A tryptophan on a helix of Escherichia coli YgcP, an uncharacterized protein, marked the site addressed here. The site also took in hydrophobic strand and loop residues and an acidic stretch. The binder was a 63-residue minibinder that met this surface mainly through two helices.

Target sequence: MPLLHLLRQNPVIAAVKDNASLQLAIDSECQFISVLYGNICTISNIVKKIKNAGKYAFIHVDLLEGASNKEVVIQFLKLVTEADGIISTKASMLKAARAEGFFCIHRLFIVDSISFHNIDKQVAQSNPDCIEILPGCMPKVLGWVTEKIRQPLIAGGLVCDEEDARNAINAGVVALSTTNTGVWTLAKKLL

Starting binder: GLAPIPRQPGEDEDAYMMRRFIARIEQTLRRLEAQGAPPEDIALDREILQLYQEALAKYRARQ

In silico complex, binder last:
């Protein structure tokens, strides 16, 4: 079954920043976990815990300590982990991730009109499976992005409660990513 | 990137992030106005700024 289809059915991604939140995410109803921490020595074990729990793992490669900004890091992650996908703000890292067969999420900050108008160029460079837009708490902006691009959209960052989550879904995102454990309890309720 | 502004005493991470977005778009507005950018680009950034300000106010009211 294609991973995008599973994400649409399980639209709350538990984003984790430490071992304590990792365990909470594993124990939650969320089926997708984004790893926002770790280093080259620990990442294999972090992903292994997620996969042993029968869940899907995304690695935010830009946040991995001890990893260079070089594309070879993607080859390393393919060799030492069973991760399902890669999150990056950098098109070159996502091109490398695609070449290794990872699910690719391009993380984009919409900080102003300039960043908004640049989305098409960045997406053309990375050709991602999904786009994650920050901030995720502004449904009008999310709606503008869904009309501008054709890739599935993930609302990322600043999804702080049920209202934010439902507003993002109603704006047309396929999923949302949040560190807020209260929002994780909505994993089976938003659809 | 987001603006590198100082954190206020006692400010939680989400409120700080929202202020960083606001500072960034205020910087862009000043630049566009100084350059004489098209009115529609300035209007879009003013709307985005208003949306960020509303989001921050709503977040603080829920705390």
């Amino acid at each position: 079954m294609p991973l995008l289809h599973l994400l649409r059915q399980n639209p709350v991604i538990a984003a984790v920043k430490d071992n304590a939140s990792l365990q909470l995410a594993i124990d939650s109803e969320c089926q997708f976990i984004s790893v926002l921490y770790g280093n080259i020595c620990t990442i294999s074990n972090i992903v292994k815990k997620i996969k042993n729990a029968g869940k899907y793992a995304f690695i935010h490669v830009d946040l991995l300590e001890g990893a260079s900004n070089k594309e070879v890091v993607i080859q390393f992650l393919k060799l030492v982990t069973e991760a399902d996908g890669i999150i990056s703000t950098k098109a070159s890292m996502l091109k490398a991730a695609r070449a290794e067969g990872f699910f690719c999420i391009h993380r984009l900050f919409i900080v102003d009109s300039i960043s908004f108008h640049n989305i098409d160029k960045q997406v053309a460079q990375s050709n991602p499976d999904c786009i994650e837009i920050l901030p995720g708490c502004m449904p009008k902006v999310l709606g503008w992005v869904t009309e501008k691009i054709r890739q599935p959209l993930i609302a990322g960052g600043l999804v702080c409660d049920e209202e934010d989550a439902r507003n993002a879904i109603n704006a047309g995102v396929v999923a949302l990513s949040t560190t807020n454990t209260g929002v994780w309890t909505l994993a089976k309720k938003l659809l | 990137g987001l603006a590198p502004i100082p954190r206020q005493p006692g400010e939680d991470e989400d409120a700080y992030m929202m202020r960083r977005f606001i500072a960034r778009i205020e910087q862009t507005l000043r630049r566009l106005e100084a350059q004489g950018a098209p009115p529609e680009d300035i209007a879009l950034d003013r709307e985005i700024l208003q949306l960020y300000q509303e989001a921050l106010a709503k977040y603080r009211a829920r705390q």

All structures were computed, and every effect on binding was inferred from those models rather than measured. At the start, binder F21 on the first helix lay against target F109, V111, L134, P135 and L158. The second helix ran past target S113, W144 and M138 and ended beside the acidic D161, E163 and D164. Each trial applied mutations to the incumbent, the best design so far, and was compared with it.

Trial 1, I25S, was predicted to bind more tightly and became the incumbent. The isoleucine on the first helix had rested against target D112, whereas serine only grazed V111. Binder L51 and Y52 gained contacts with target W144 and V111, respectively, although binder R24 lost its salt bridge to D112. Removing a hydrophobic group from beside a carboxylate may have let the helices settle.

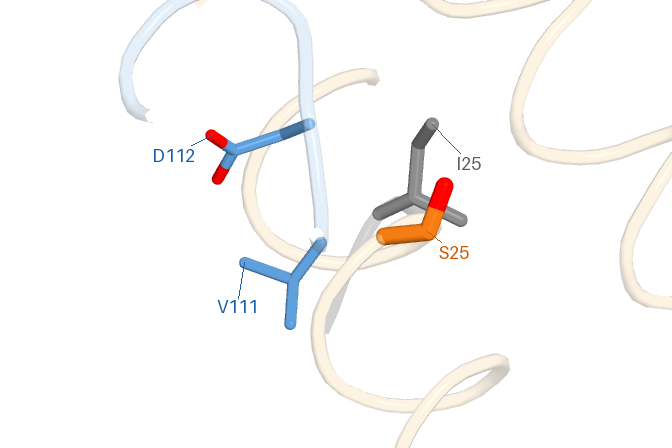
I25S beside target V111 and D112, with the old side chain in gray, the new one in orange and target residues in blue. Here and below, any dashes link polar atoms that lie close in one sampled model; the text goes by what most predictions agree on, which may be fewer bonds.

Trial 2 made E13D, which left predicted binding about the same and was not kept. Neither acidic side chain made a lasting contact with the target from this first-helix position.

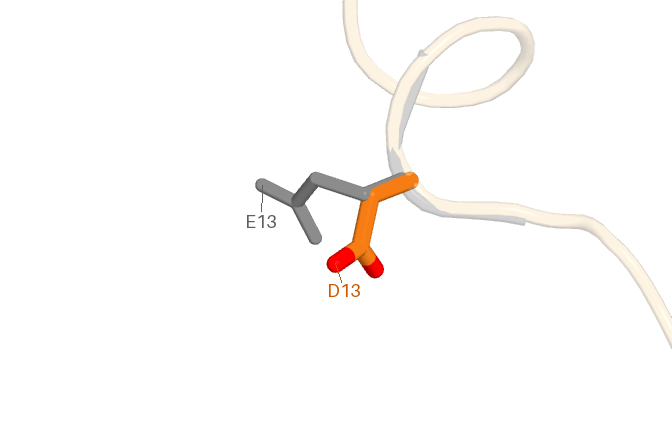
E13D, with no target residue near enough to draw.

In trial 3, E47S made no appreciable difference to predicted binding, and the incumbent stayed. The second-helix glutamate had formed a salt bridge with target K140 and leaned on W144, while serine merely brushed the tryptophan. The bridge from binder R24 to target D112 returned, so the loss was perhaps offset, or cost little to begin with.

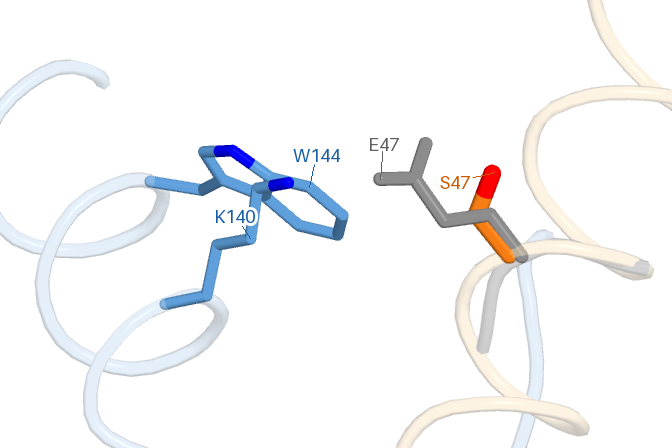
E47S with target K140 and W144.

Trial 4 combined R24Q/S25A/I48L, was predicted to bind more weakly and was dropped. Binder positions 24 and 25 kept their contacts with target V111, and leucine at 48 met D112 and W144 as isoleucine had. Binder T28 lost touch with target I114, but other contacts appeared, and these small shifts neither explained the decline nor singled out a mutation.

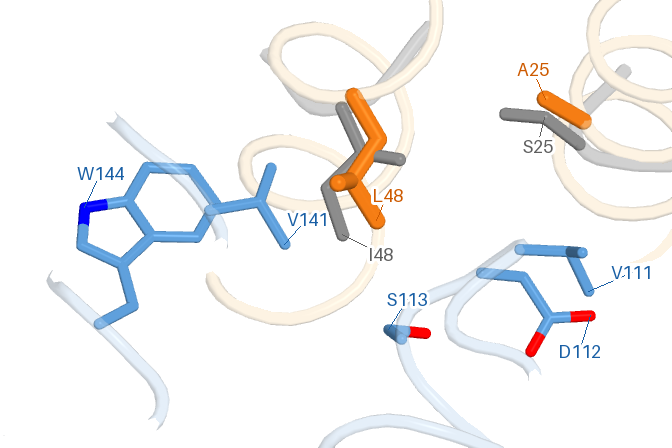
I48L and S25A among target V111, D112, S113, V141 and W144.

R30K, in trial 5, was predicted to bind about as well as the incumbent and was set aside. The swap preserved a positive charge on the first helix, at a spot where neither residue engaged the target.

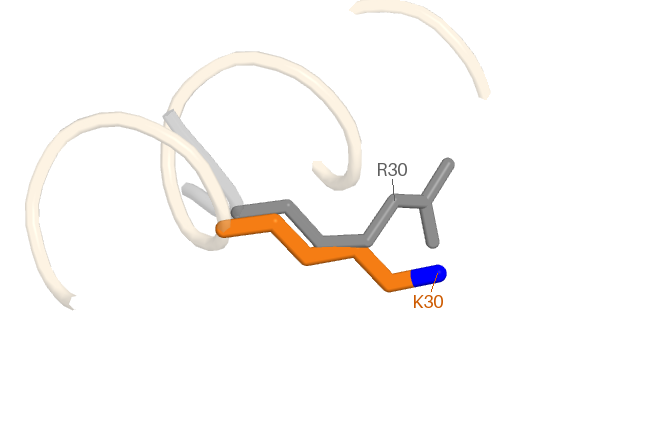
R30K, with no target residue within drawing distance.

Trial 6 tested R62K, and predicted binding held level, so arginine remained. Near the binder's C terminus, it had paired with target D161, E163 and D164. Lysine retained the bridges to D161 and E163, which suggested that a simple positive charge served this acidic patch about as well as the broader guanidinium group.

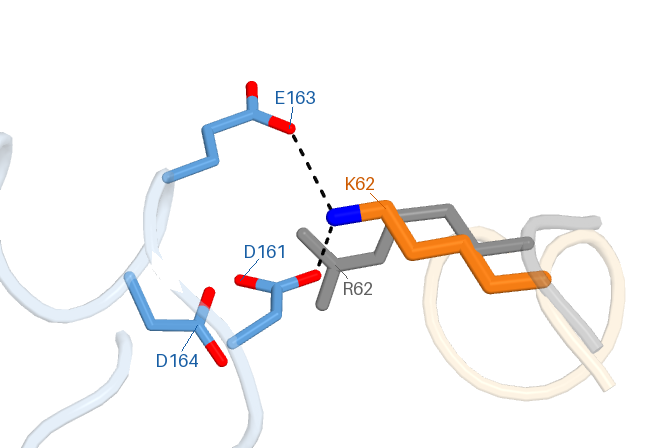
R62K facing target D161, E163 and D164.

With D45Q/I48F/R62K, trial 7 was predicted to bind more tightly, and all three mutations were carried forward. On the second helix, I48 had reached only target D112 and W144. Phenylalanine kept those neighbors and added I110, S113, F116 and V141, extending into a largely hydrophobic pocket lined with aromatic rings. Binder Q45 preserved the aspartate's hydrogen bonds to the side chain and backbone of target S113 while removing a negative charge near D112. Binder K62 behaved as in trial 6. Fuller packing and less charge repulsion were both plausible causes, but neither D45Q nor I48F was tested alone.

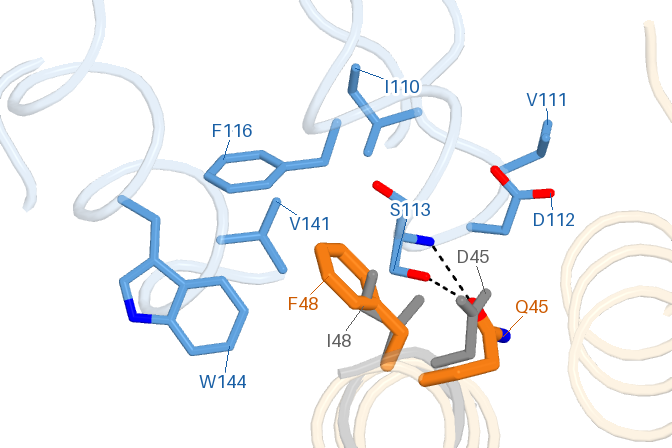
I48F and D45Q with target I110, V111, D112, S113, F116, V141 and W144.

Trial 8, E13D/Y16Q, produced no real change in predicted binding and was not adopted. Both first-helix positions lacked a stable target contact before and after, so even replacing the aromatic ring removed nothing directly from the interface.

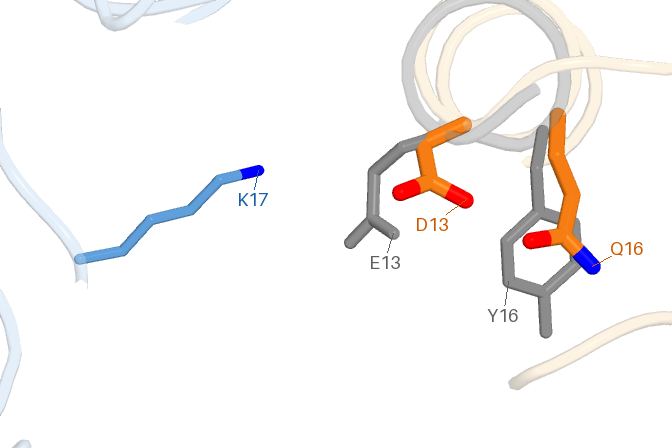
E13D and Y16Q near target K17.

Trial 9 applied E13D alone to the same incumbent, with predicted binding essentially unchanged. This time the aspartate formed a salt bridge with target K17, while binder F48 lost its contact with target I110. An ion pair at the rim may have been worth little in competition with water. Glutamate was retained.

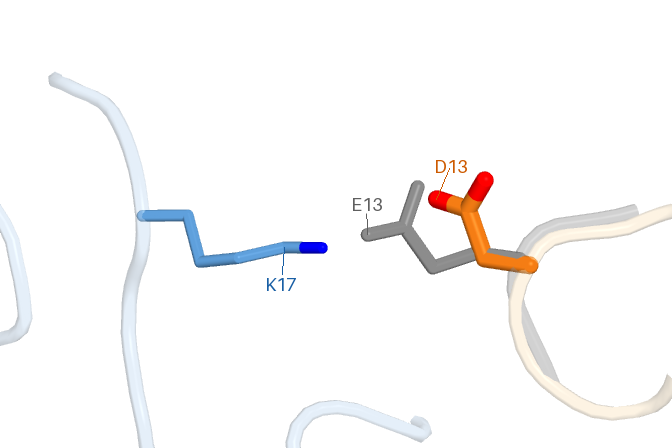
E13D and target K17.

Trial 10 introduced A3V/Y52N, which was predicted to bind more tightly and took over as incumbent. On the second helix, tyrosine had hydrogen-bonded to the backbone of target I110 and lain against V111, P135 and M138. The smaller asparagine bonded to the V111 backbone instead and still touched M138, and binder F48 now reached V111 too. A compact amide may have fitted this target loop more comfortably. Binder position 3, in the N-terminal loop, made no consistent contact in either form, though an indirect contribution could not be excluded.

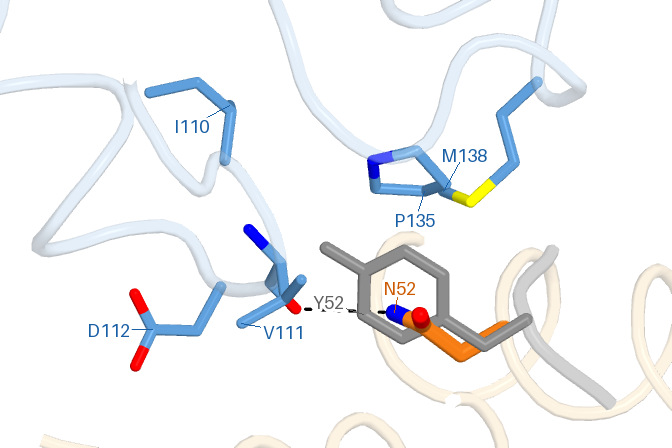
Y52N alongside target I110, V111, D112, P135 and M138.

Trial 11 made S25I/Q45D/F48I and was predicted to bind about as tightly as the incumbent, which stayed in place. These reversions put binder I25 back against target D112, preserved the hydrogen bonds to S113, and cut the reach of position 48 back to D112 and W144. Binder N52 lost its backbone hydrogen bond, while binder D14 and M17 picked up target C160 and L158. The contacts did not explain why undoing earlier gains cost so little. Those gains may have depended on the rest of the sequence, which now included A3V/Y52N.

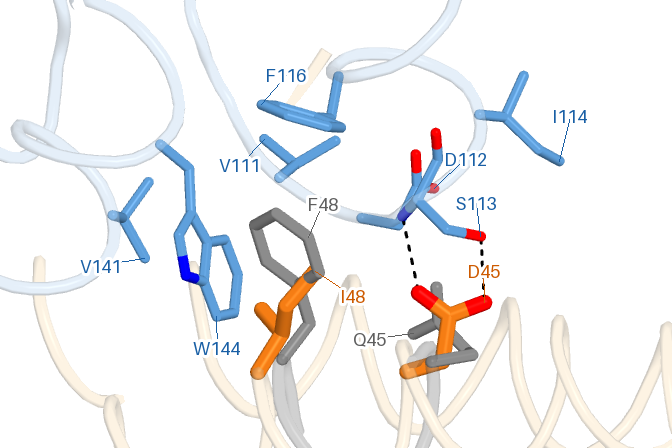
F48I and Q45D among target V111, D112, S113, I114, F116, V141 and W144.

T28Q/F48N/K62R, in trial 12, was predicted to bind far more weakly and was discarded. The binder could no longer be placed reliably on the target, so its new contacts were unknown. In the incumbent, T28 had hydrogen-bonded to target D112 and touched I114, and F48 had filled the pocket by W144. Arginine at 62 had been tolerated earlier, making a polar amide in that pocket, the loss of threonine, or both the likelier cause.

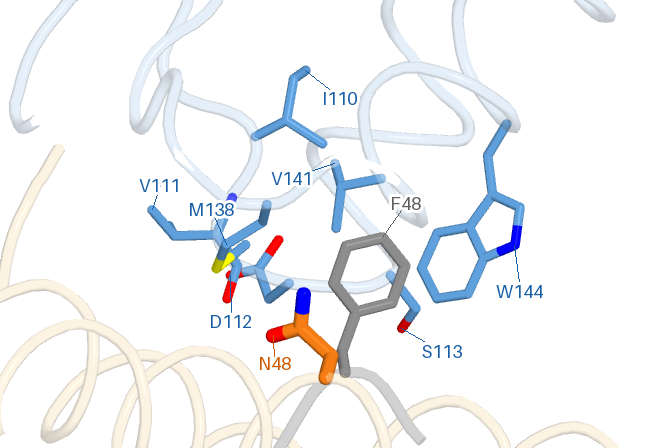
F48N with target I110, V111, D112, S113, M138, V141 and W144.

Trial 13, N52D, scarcely moved predicted binding and was not kept. Aspartate, which lacks the amide's hydrogen-bond donor, lost the bond to the target V111 backbone and only skimmed V111 and M138. That bond therefore seemed dispensable, although new contacts, such as binder L44 against target H117, may have compensated.

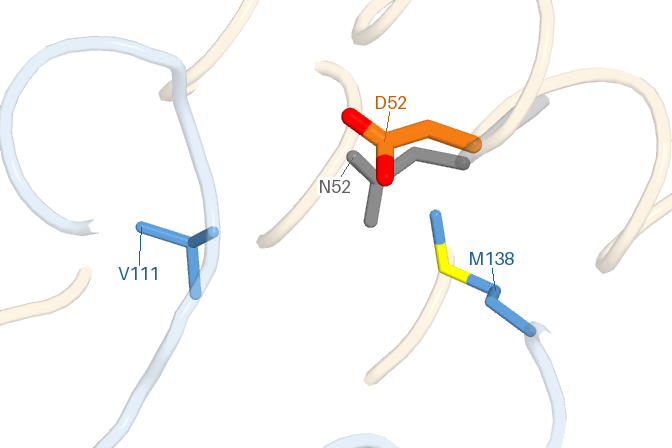
N52D next to target V111 and M138.

In trial 14, the A55I variant was predicted to bind slightly more weakly, so alanine stayed. From the second helix it had touched only target M138, and isoleucine added P135 and C137. However, binder L51 came away from target K140 and W144, and binder N52 from M138. The branched side chain may have acted as a wedge, gaining contacts at its neighbors' expense.

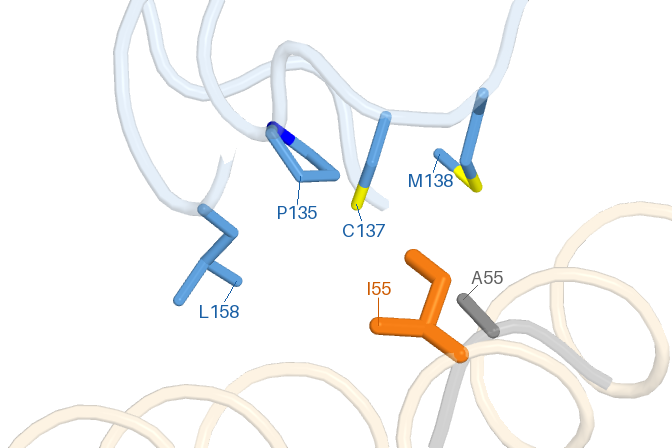
A55I with target P135, C137, M138 and L158.

Trial 15 brought D14I, with much the same predicted binding and no change of incumbent. Isoleucine on the first helix kept the aspartate's contact with target L158 and added C160, while binder K58 lost its salt bridge to target E163. Extra hydrophobic surface at this edge brought no evident net benefit.

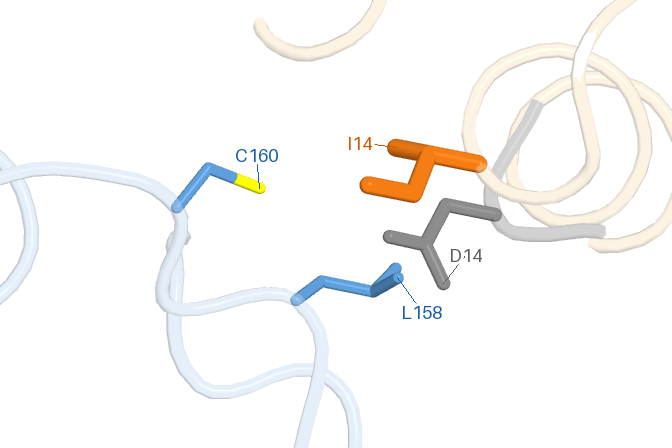
D14I beside target L158 and C160.

Trial 16, M18A, was predicted to bind slightly more tightly and was kept. Methionine had rested on target L158, which alanine hardly reached. Further along the first helix, binder S25 gained a hydrogen bond to the target V111 backbone, although binder L51 lost target K140 and W144, and binder K62 its bridge to E163. Less bulk may have let the helix sit better, but the mixed contact changes left the reason uncertain.

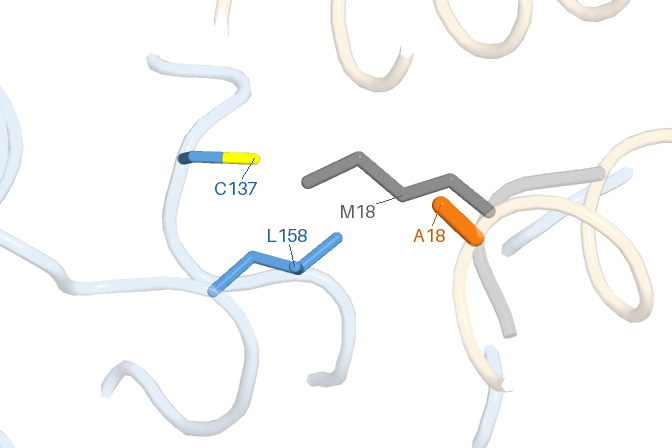
M18A near target C137 and L158.

The design from trial 16 was the best overall, carrying A3V/M18A/I25S/D45Q/I48F/Y52N/R62K. It was predicted to bind far more tightly than the starting binder, and its interface was modelled with confidence.

Final binder: GLVPIPRQPGEDEDAYMARRFIARSEQTLRRLEAQGAPPEDIALQREFLQLNQEALAKYRAKQ

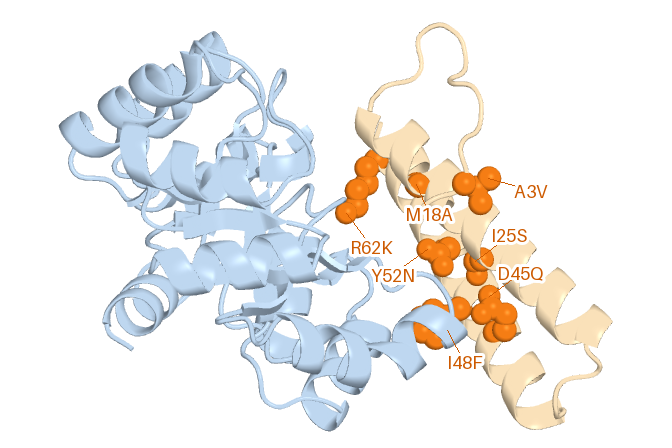
The final complex, with the target in pale blue, the binder in pale orange and the side chains that differ from the start as orange spheres.

Taken together, the predictions favored hydrophobic anchors flanked by polar side chains along the target's V111 to S113 segment. Binder F21 covered target F109, V111, P135 and L158, though it was never mutated. Binder position 48 suited a hydrophobic residue beside target W144: phenylalanine filled the pocket most fully, but a design with isoleucine did about as well once A3V/Y52N was present. Around these anchors, the favored binder offered hydrogen bonds from S25 and N52 to the target V111 backbone, from T28 to D112, and from Q45 to S113, with aspartate also tolerated at 52. Alanine was slightly preferred to the larger residues tried at binder positions 18 and 55, and either lysine or arginine at 62 matched the acidic patch.

The predictions argued against branched bulk at 55, against R24Q/S25A/I48L as a set, and most strongly against the combination that made position 48 polar while replacing T28. The substitutions tried at binder positions 13, 14, 16, 30 and 47 made little difference, and an added contact or salt bridge was not by itself a sign of tighter predicted binding.